Engineer: The target is an ACT domain-containing protein from Nitrososphaerota, and the binder is an antibody Fv.

Target: MSRRRLLVRLSNSYEAVLKLLLFAKQGRISLRELHLKSDDDEISAEMVVEAPPEKVDWFVKKASGSPIVIECRSLE

Starting design: VH: EVQLQQSGPELVKPGASVKISCKASGYTDTMVFIHWVKQSHGKSLEWVGYTYASWRHTGYNQKFKSKATLTLDNSSRTAYMELRSLTSEDSAVYYCVRSYPALPFSKRDYWGQGTTLTVSS VL: DIKMTQSPSSMYASLGERVTITCKASQGIRNFLSWFQQKPGKSPKTLIYRATKLKDGVPSRFSGSGSGQDYSLTISSLEYEDMGIYYCLQTHELPATFGAGTKLELK

Predicted starting complex, target first:
Amino acid sequence: MSRRRLLVRLSNSYEAVLKLLLFAKQGRISLRELHLKSDDDEISAEMVVEAPPEKVDWFVKKASGSPIVIECRSLE
Amino acid sequence: EVQLQQSGPELVKPGASVKISCKASGYTDTMVFIHWVKQSHGKSLEWVGYTYASWRHTGYNQKFKSKATLTLDNSSRTAYMELRSLTSEDSAVYYCVRSYPALPFSKRDYWGQGTTLTVSS
Amino acid sequence: DIKMTQSPSSMYASLGERVTITCKASQGIRNFLSWFQQKPGKSPKTLIYRATKLKDGVPSRFSGSGSGQDYSLTISSLEYEDMGIYYCLQTHELPATFGAGTKLELK
């Protein structure tokens, strides 16, 4: 189990947020905090998650490969 | 709308330390990165590192990890870069860059005016 | 570290001319590339982010293109105020790395 802080940039749509959460569910990621902020064309997400490192890595790869995710990065 | 004011020029001796400040004015949010960039005379730009304000998390370019310490005071909206054990190779113009909501550099980034550091014996 | 090779290192161009500056990354960077303009004695100014997106307030004569490892900045019709040094920056992997710059001079 590791606690990871992730920054995600999404298209500004309900669909993008829902897809991000579905990826977390599929990866069995325990979501501790989620903070969302939108502007004209993007949504920024702060995610604090808890999961085994390999599941977090899978989630980051999955999100980064999705067209509705502009950017997904782990801050250590 | 967002403006960054950096501390003034510094002339220091080798071996000393210096602390450069970068204060934000205007509307600000904690979901922002403050980056530091070094520009050496006649050379291209180098990324030093960042502080992410919401989590006060710092990340460093490995090249600068032993040279720089990055900190942030959220209450005063002021970022700091301390450079230690100064040599003539540290002489440069240093910029702070505030980017929102991205990591790094985005639709809404803002550059400070730069701080000139001269290390001279 | 990802190396950014910027070309040319300097160039001369006439008013109204179409100008193209290129950056090549040592590996794919997935359009995490920005372009900056720096005038003498001033801070850099962001022109383009995410390879192709124009920052608010930047004239539409500026455009960015490219993908993978190869990226370009184009000025469709050069104006006097466009003189300066142009830099690319990749942010795909940390450390973020800049190109060496292209000095654009009027002739």
């Amino acid at each position: 189990m590791s606690r990871r802080r992730l920054l995600v940039r999404l298209s500004n749509s309900y669909e993008a947020v829902l897809k991000l959460l579905l990826f977390a569910k599929q990866g069995r990621i325990s979501l501790r905090e989620l903070h969302l902020k939108s502007d004209d064309d993007e949504i920024s997400a702060e995610m604090v998650v808890e999961a085994p490192p390999e599941k977090v890595d899978w989630f980051v790869k999955k999100a980064s490969g999705s067209p509705i995710v502009i950017e997904c990065r782990s801050l250590e | 709308e967002v403006q960054l004011q950096q501390s003034g020029p510094e002339l220091v001796k080798p071996g000393a330390s210096v602390k450069i400040s970068c204060k934000a004015s205007g509307y600000t949010d904690t979901m922002v990165f403050i980056h530091w960039v070094k520009q050496s005379h006649g050379k291209s730009l180098e990324w030093v590192g960042y502080t992410y304000a919401s989590w006060r998390h710092t990340g460093y370019n490995q090249k600068f990890k032993s040279k720089a310490t990055l900190t942030l005071d959220n209450s005063s909206r002021t970022a700091y870069m301390e450079l230690r054990s100064l040599t003539s190779e540290d002489s440069a113009v240093y910029y702070c860059v505030r980017s929102y909501p991205a990591l790094p550099f985005s639709k809404r980034d803002y550059w400070g005016q730069g701080t000139t550091l001269t290390v001279s014996s | 570290d990802i190396k950014m090779t910027q070309s040319p290192s300097s160039m001369y161009a006439s008013l109204g001319e179409r100008v193209t500056i290129t950056c090549k990354a040592s590996q794919g960077i997935r359009n995490f590339l920005s372009w900056f303009q720096q005038k003498p004695g001033k801070s850099p100014k962001t022109l383009i982010y995410r390879a192709t997106k124009l920052k608010d307030g930047v004239p539409s004569r500026f455009s960015g293109s490219g993908s993978g490892q190869d990226y370009s900045l184009t000025i469709s019709s050069l104006e006097y105020e466009d003189m300066g040094i142009y830099y690319c920056l990749q942010t795909h992997e940390l450390p973020a790395t800049f190109g060496a710059g292209t000095k654009l001079e009027l002739k």

How does it sit?

Analyst: Every structure and binding outcome here is a computed prediction, with nothing measured. Numbering runs sequentially along the heavy chain (HC) and light chain (LC). The HC covers the target's strands around L7 and E46, its CDR-H3 reaching R9 and the acidic D39–D41 stretch. The LC meets target S64, I70, E71 and R73.

Engineer: HC P101 rests on target S44, and LC F32 on target E71. Would HC P101→K/LC F32→K be preferred over the start?

Analyst: No, the start is predicted to bind better and remains the reference. HC K101 pairs with target D39 and E42, and LC K32 bonds to the target's I70 backbone, but HC K107 loses its bridge to target D41. The new charges may not repay the loss of two rings.

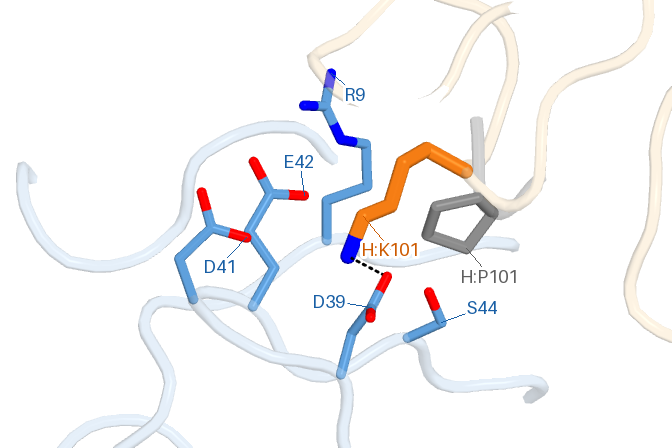
HC P101→K near target R9, D39, E42 and S44, with the old side chain gray, the new one orange and target residues blue. Here and below, any dashes link polar atoms that lie close in one sampled model; only those that persist from model to model count as bonds in the text.

Engineer: HC P104 has no steady contact, while HC R108 bridges to target D39 and D40. How does HC P104→D/R108→K rate?

Analyst: Most likely beneficial in the model, so it becomes the reference. HC D104 forms a salt bridge with target R9, while HC K108 keeps only D39. The new pairing could explain the gain, though neither mutation is tested alone here.

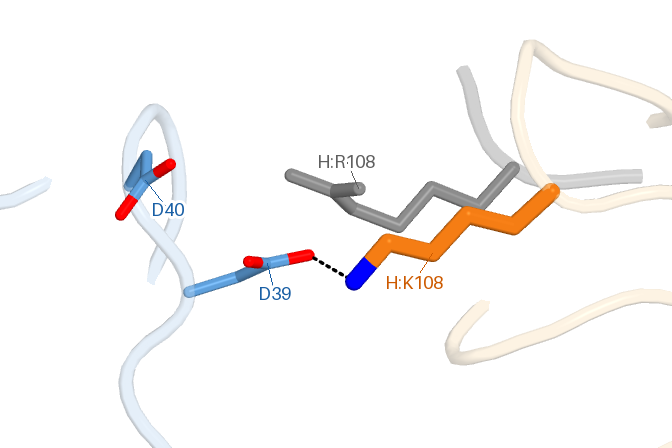
HC R108→K near target D39 and D40.

Engineer: Does HC D29→Y/P101→Y improve affinity? These positions bridge to target K37 and touch target S44, respectively.

Analyst: No, predicted affinity drops. HC Y101 still touches S44, but HC Y29 finds no steady partner. Losing the charge pair with K37 is a plausible cost.

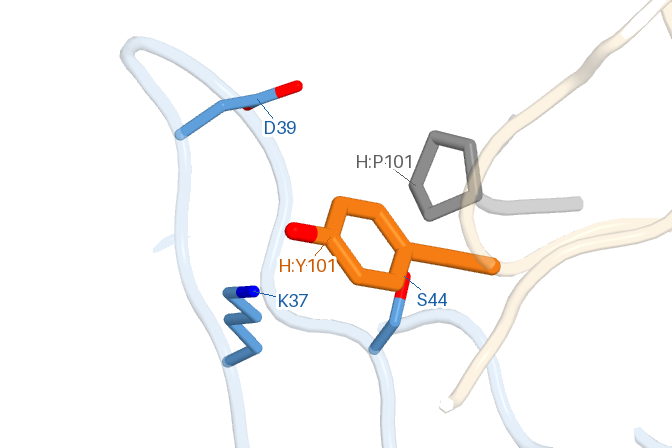
HC P101→Y near target K37, D39 and S44.

Engineer: HC W55 lies against target R5, L6, L7, E46, V48 and L75. LC R30 grazes target S64 and I70, and LC H92's backbone bonds to target R73. Does HC W55→D/LC R30→L/LC H92→Q bind less well than the reference?

Analyst: Yes, far less well by prediction, with no reliable placement on the target. I suspect the aspartate most: it replaces a broad ring on a largely hydrophobic patch and puts negative charge near E46.

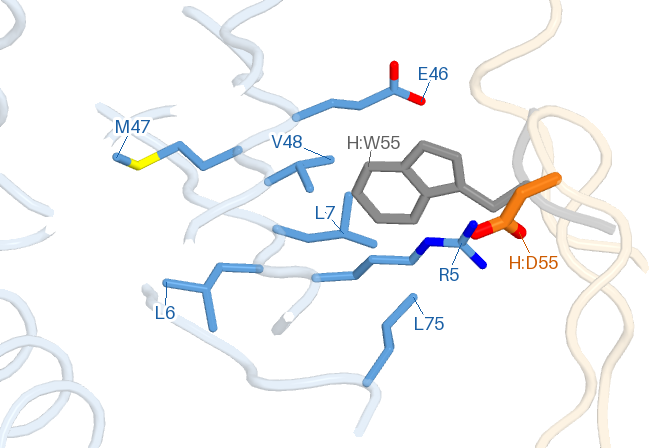
HC W55→D, overlaid on the reference pose, near target R5, L7, E46, V48 and L75.

Engineer: HC Y52 touches target L7 and hydrogen-bonds to E46. LC F32 contacts target I70 and E71, and LC R50 pairs with target E42 near R9. What does HC Y52→F/LC F32→R/LC R50→S do?

Analyst: It greatly impairs predicted binding, leaving the pose uncertain. A bonding hydroxyl, an aromatic contact and a salt bridge all go, and any of them could matter.

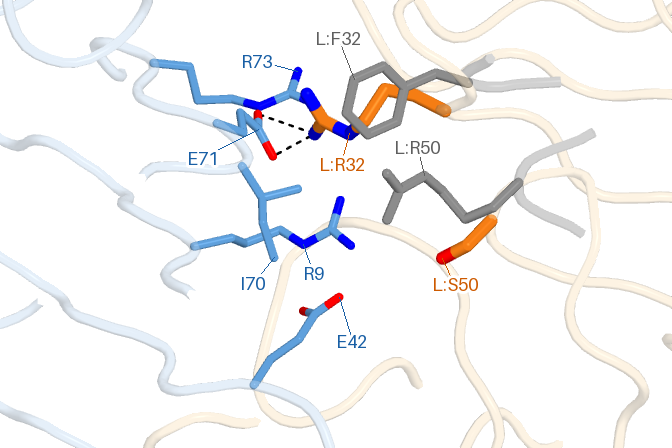
LC F32→R/R50→S near target R9, E42, I70 and E71.

Engineer: HC T58 has no steady contact, HC Y100 grazes target K37, and HC A102 touches target R9. Would HC T58→I/Y100→P/A102→P be preferred?

Analyst: Yes, it is predicted to bind better, and all three carry forward. HC P102 nestles against target L7, V8, R9, E71 and R73, and HC P101 gains a backbone bond to R9, although HC D104 loses its bridge there. HC P100 only brushes R9, and HC I58 stays clear. The prolines may stiffen the loop into a shape that fits these strands.

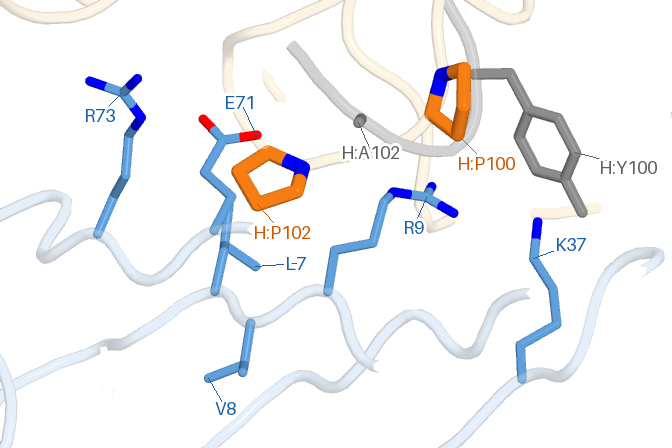
HC Y100→P/A102→P near target L7, V8, R9, K37, E71 and R73.

Engineer: HC Y52 still holds target L7 and E46, HC D104 has a backbone bond to target E71, and LC R50 meets target E42 and I70. How do you rate HC Y52→I/HC D104→P/LC R50→Y?

Analyst: Very harmful in the prediction, with no dependable pose. Isoleucine cannot replace the hydroxyl, proline has no backbone NH to donate, and tyrosine lacks the charge for E42. Their shares can't be separated.

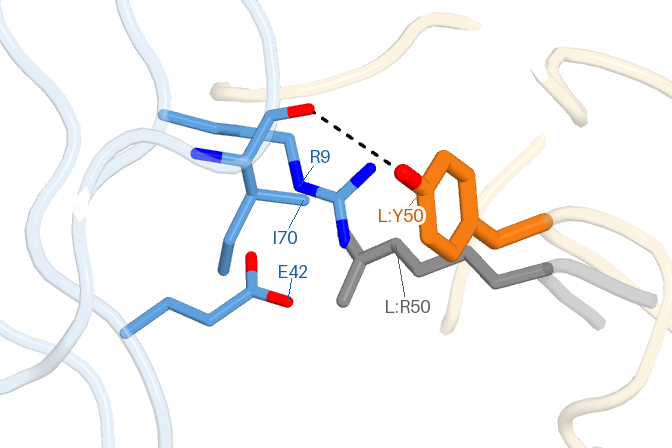
LC R50→Y near target R9, E42 and I70.

Engineer: LC R30 hydrogen-bonds to the backbone of target S64. Does LC R30→K raise affinity?

Analyst: No, computed affinity is about steady, and the reference stays. The lysine makes no lasting contact, so that bond seems dispensable.

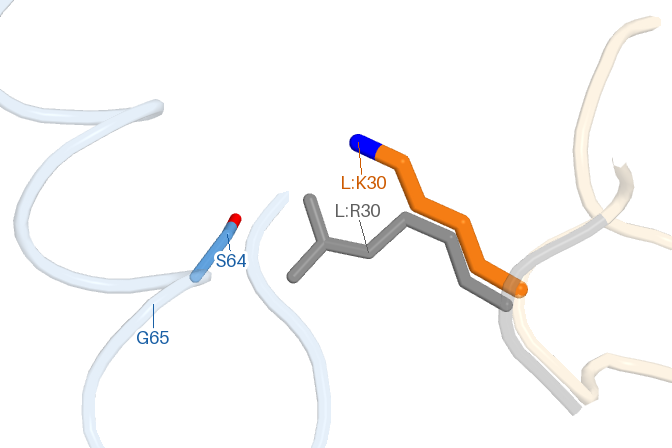
LC R30→K near target S64 and G65.

Engineer: HC M31 lies on target S44, A45 and E46, HC P100 brushes target R9, and HC K107 bridges to target D41 and E42. Does HC M31→F/P100→Y/K107→P bind less well?

Analyst: Yes, it is predicted to be far weaker. HC F31 reaches target H35 and K37, but HC Y100 makes only glancing contacts and HC P107 no steady ones. HC P101 and L103 lose their backbone bonds to target R9 and E71, suggesting that moving the prolines distorts the loop.

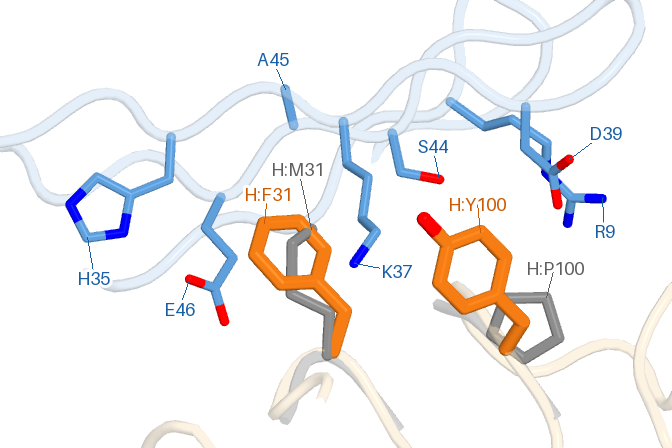
HC M31→F/P100→Y near target R9, H35, K37, S44 and E46.

Engineer: What does HC K107→G do, given the lysine's bridges to target D41 and E42?

Analyst: It leaves predicted binding essentially unchanged, so the reference keeps lysine. Both bridges vanish, along with that of HC K108 to target D40. Perhaps these loop-edge pairs gain little over contact with water. Losing them alone is therefore unlikely to explain the previous variant.

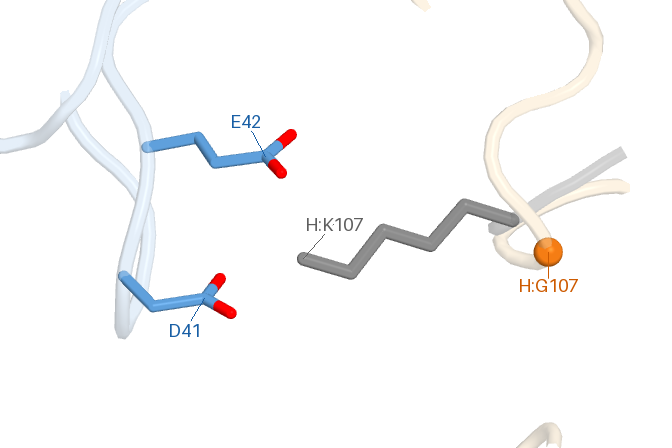
HC K107→G near target D41 and E42.

Engineer: HC Y50 just reaches target L75, and HC Y52 contacts target L7 and E46. Would HC Y50→A/Y52→H be preferred?

Analyst: No, the reference is predicted to bind far better, and the variant has no trustworthy pose. Histidine may be too short to reach E46, and alanine may leave a hollow. Every replacement of HC Y52 so far has fared this way, though always alongside other mutations.

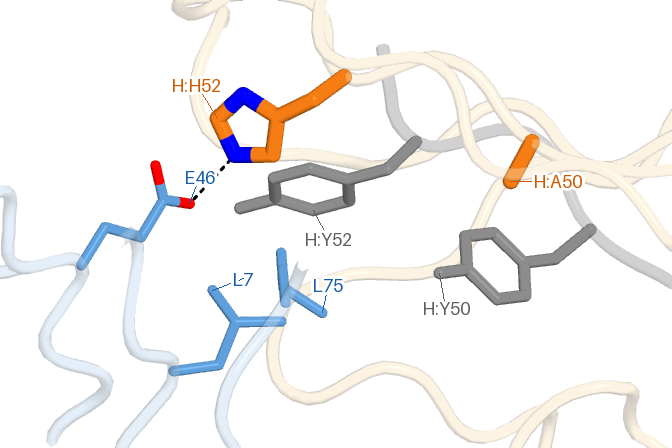
HC Y50→A/Y52→H near target L7, E46 and L75.

Engineer: HC P101 touches target L7 and bonds to R9, HC P102 fits among target L7, V8, R9, E71 and R73, and LC H92's backbone bonds to R73. Rate HC P101→S/HC P102→F/LC H92→Y.

Analyst: Most likely harmful, by the model. HC S101 hydrogen-bonds to target R9 and E71, but HC F102 keeps only R73, and LC Y92 has no steady contact. Phenylalanine is probably too bulky for the proline's niche.

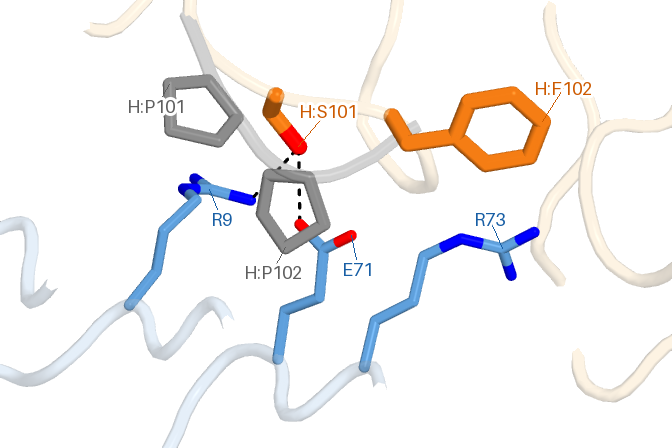
HC P101→S/P102→F near target R9, E71 and R73, with the reference overlaid on the variant's pose.

Engineer: HC K108 touches target D39 and bridges to D39 and D40. Does HC K108→R improve affinity?

Analyst: Yes, predicted affinity improves, and this return to the starting residue becomes the reference. The partners are the same, so the contacts don't explain it. Arginine's broader charged group may span two carboxylates better. It also suggests the earlier paired gain came from HC P104→D.

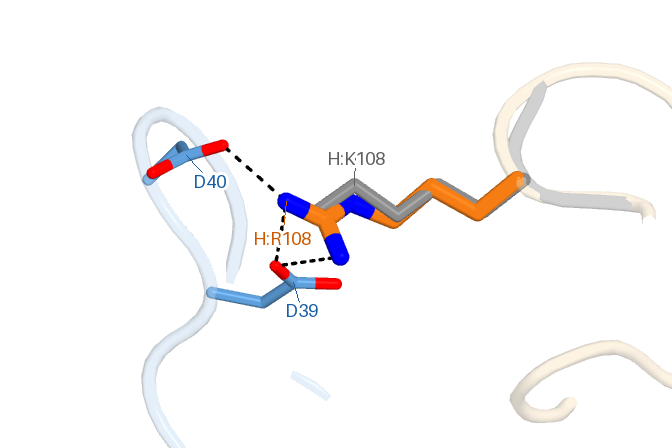
HC K108→R near target D39 and D40.

Engineer: HC S106 has no steady contact, and HC R108 holds target D39 and D40. Does HC S106→G/R108→K bind less well?

Analyst: Yes, less well in the prediction. The lysine keeps both bridges but undoes the last gain. HC L103 and D104 also lose their backbone bonds to target E71, possibly because glycine loosens the loop.

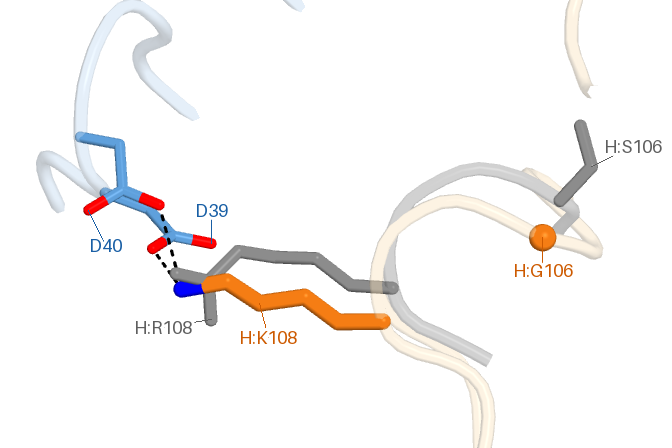
HC S106→G/R108→K near target D39 and D40.

Engineer: HC R56 and S106 have no steady contacts, while LC R30 bonds to target S64. What does HC R56→G/HC S106→G/LC R30→K do?

Analyst: It impairs predicted binding. None of the new residues holds the target, and the same bonds to target E71 disappear. LC R30→K was neutral alone, so suspicion falls on the glycines, especially the shared HC S106→G.

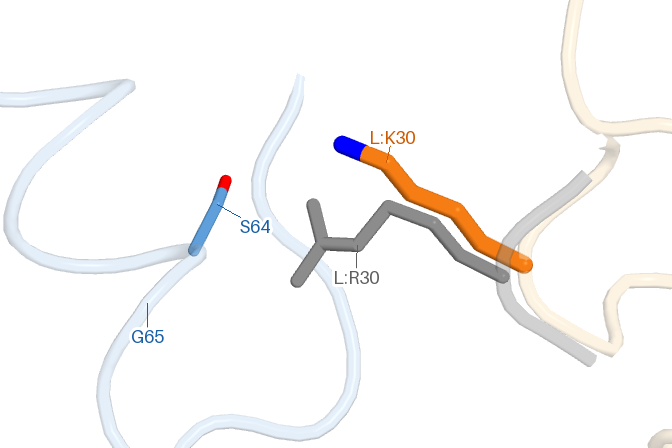
LC R30→K near target S64 and G65.

Engineer: HC H57 touches target L75 and bonds to its backbone. HC L103 bonds to target E71 and rests on R73, and LC R50 meets target E42 and I70. Would HC H57→D/HC L103→N/LC R50→K be preferred?

Analyst: No, the reference is expected to bind far better. HC D57 pairs with target R5, but HC N103 and LC K50 only skim target R73 and I70, and HC P101 loses its bond to target R9. One new salt bridge apparently cannot replace that close fit.

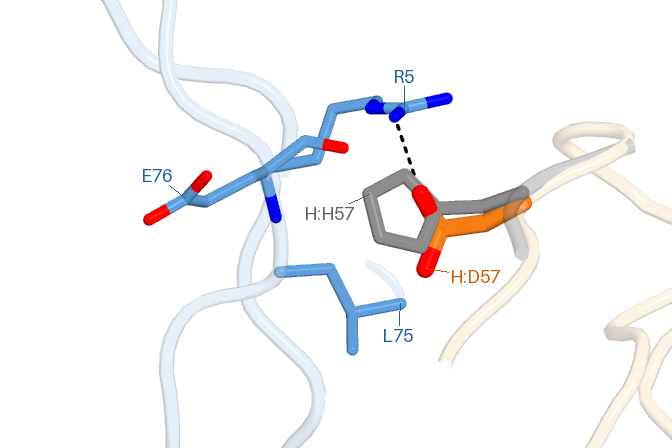
HC H57→D near target R5, L75 and E76.

Engineer: HC F33 covers target L7 and L75. HC P101 and P102 lie along target L7 to R9, also reaching S44, E71 and R73. How does HC F33→Y/P101→G/P102→N rate?

Analyst: Strongly harmful, as modelled. HC Y33 hardly reaches L7, HC G101 only grazes R9, and HC N102 keeps just E71 and R73. The loop probably loses both rigidity and nonpolar packing.

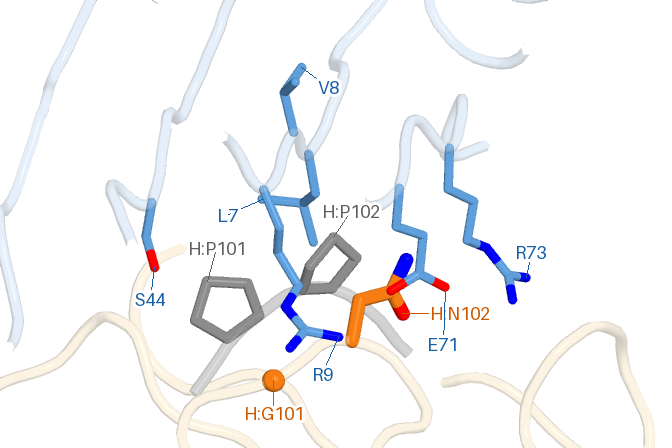
HC P101→G/P102→N near target L7, V8, R9, S44, E71 and R73.

Engineer: Which design is best overall?

Analyst: The one carrying HC T58→I/Y100→P/A102→P/P104→D, with arginine back at HC 108. It is predicted to bind far better than the start, with a confidently modelled interface.

Final design: VH: EVQLQQSGPELVKPGASVKISCKASGYTDTMVFIHWVKQSHGKSLEWVGYTYASWRHIGYNQKFKSKATLTLDNSSRTAYMELRSLTSEDSAVYYCVRSPPPLDFSKRDYWGQGTTLTVSS VL: DIKMTQSPSSMYASLGERVTITCKASQGIRNFLSWFQQKPGKSPKTLIYRATKLKDGVPSRFSGSGSGQDYSLTISSLEYEDMGIYYCLQTHELPATFGAGTKLELK

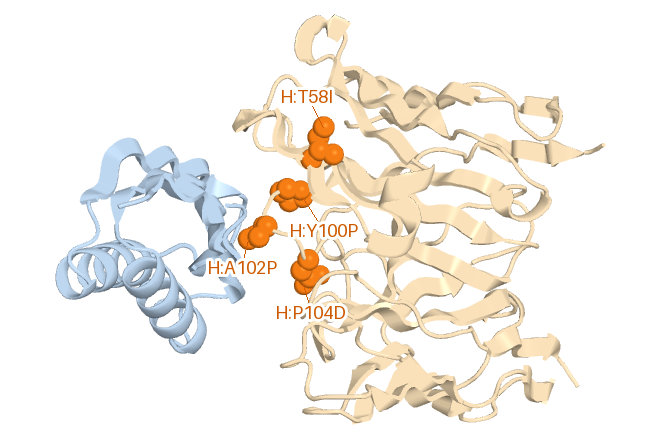
The final complex, with the target pale blue, the binder pale orange and side chains differing from the start as orange spheres.

Engineer: What does this target want from a binder?

Analyst: The predictions favor aromatics at HC F33, Y52 and W55 over the target's L7 and L75 patch, with the tyrosine hydroxyl reaching target E46. They favor compact prolines at HC 100–102, followed by L103 and D104, making backbone bonds to target R9 and E71. Useful charges appear to be HC D29 for target K37, LC R50 for target E42 and, most directly shown, HC R108 for target D39 and D40. HC K107 and LC R30 tolerate the substitutions tried alone.

The predictions discourage bulk at HC 102, glycine at HC 101 or 106, and trading close packing for extra charge pairs. Most of these preferences come from combined mutations, so individual contributions remain inferred.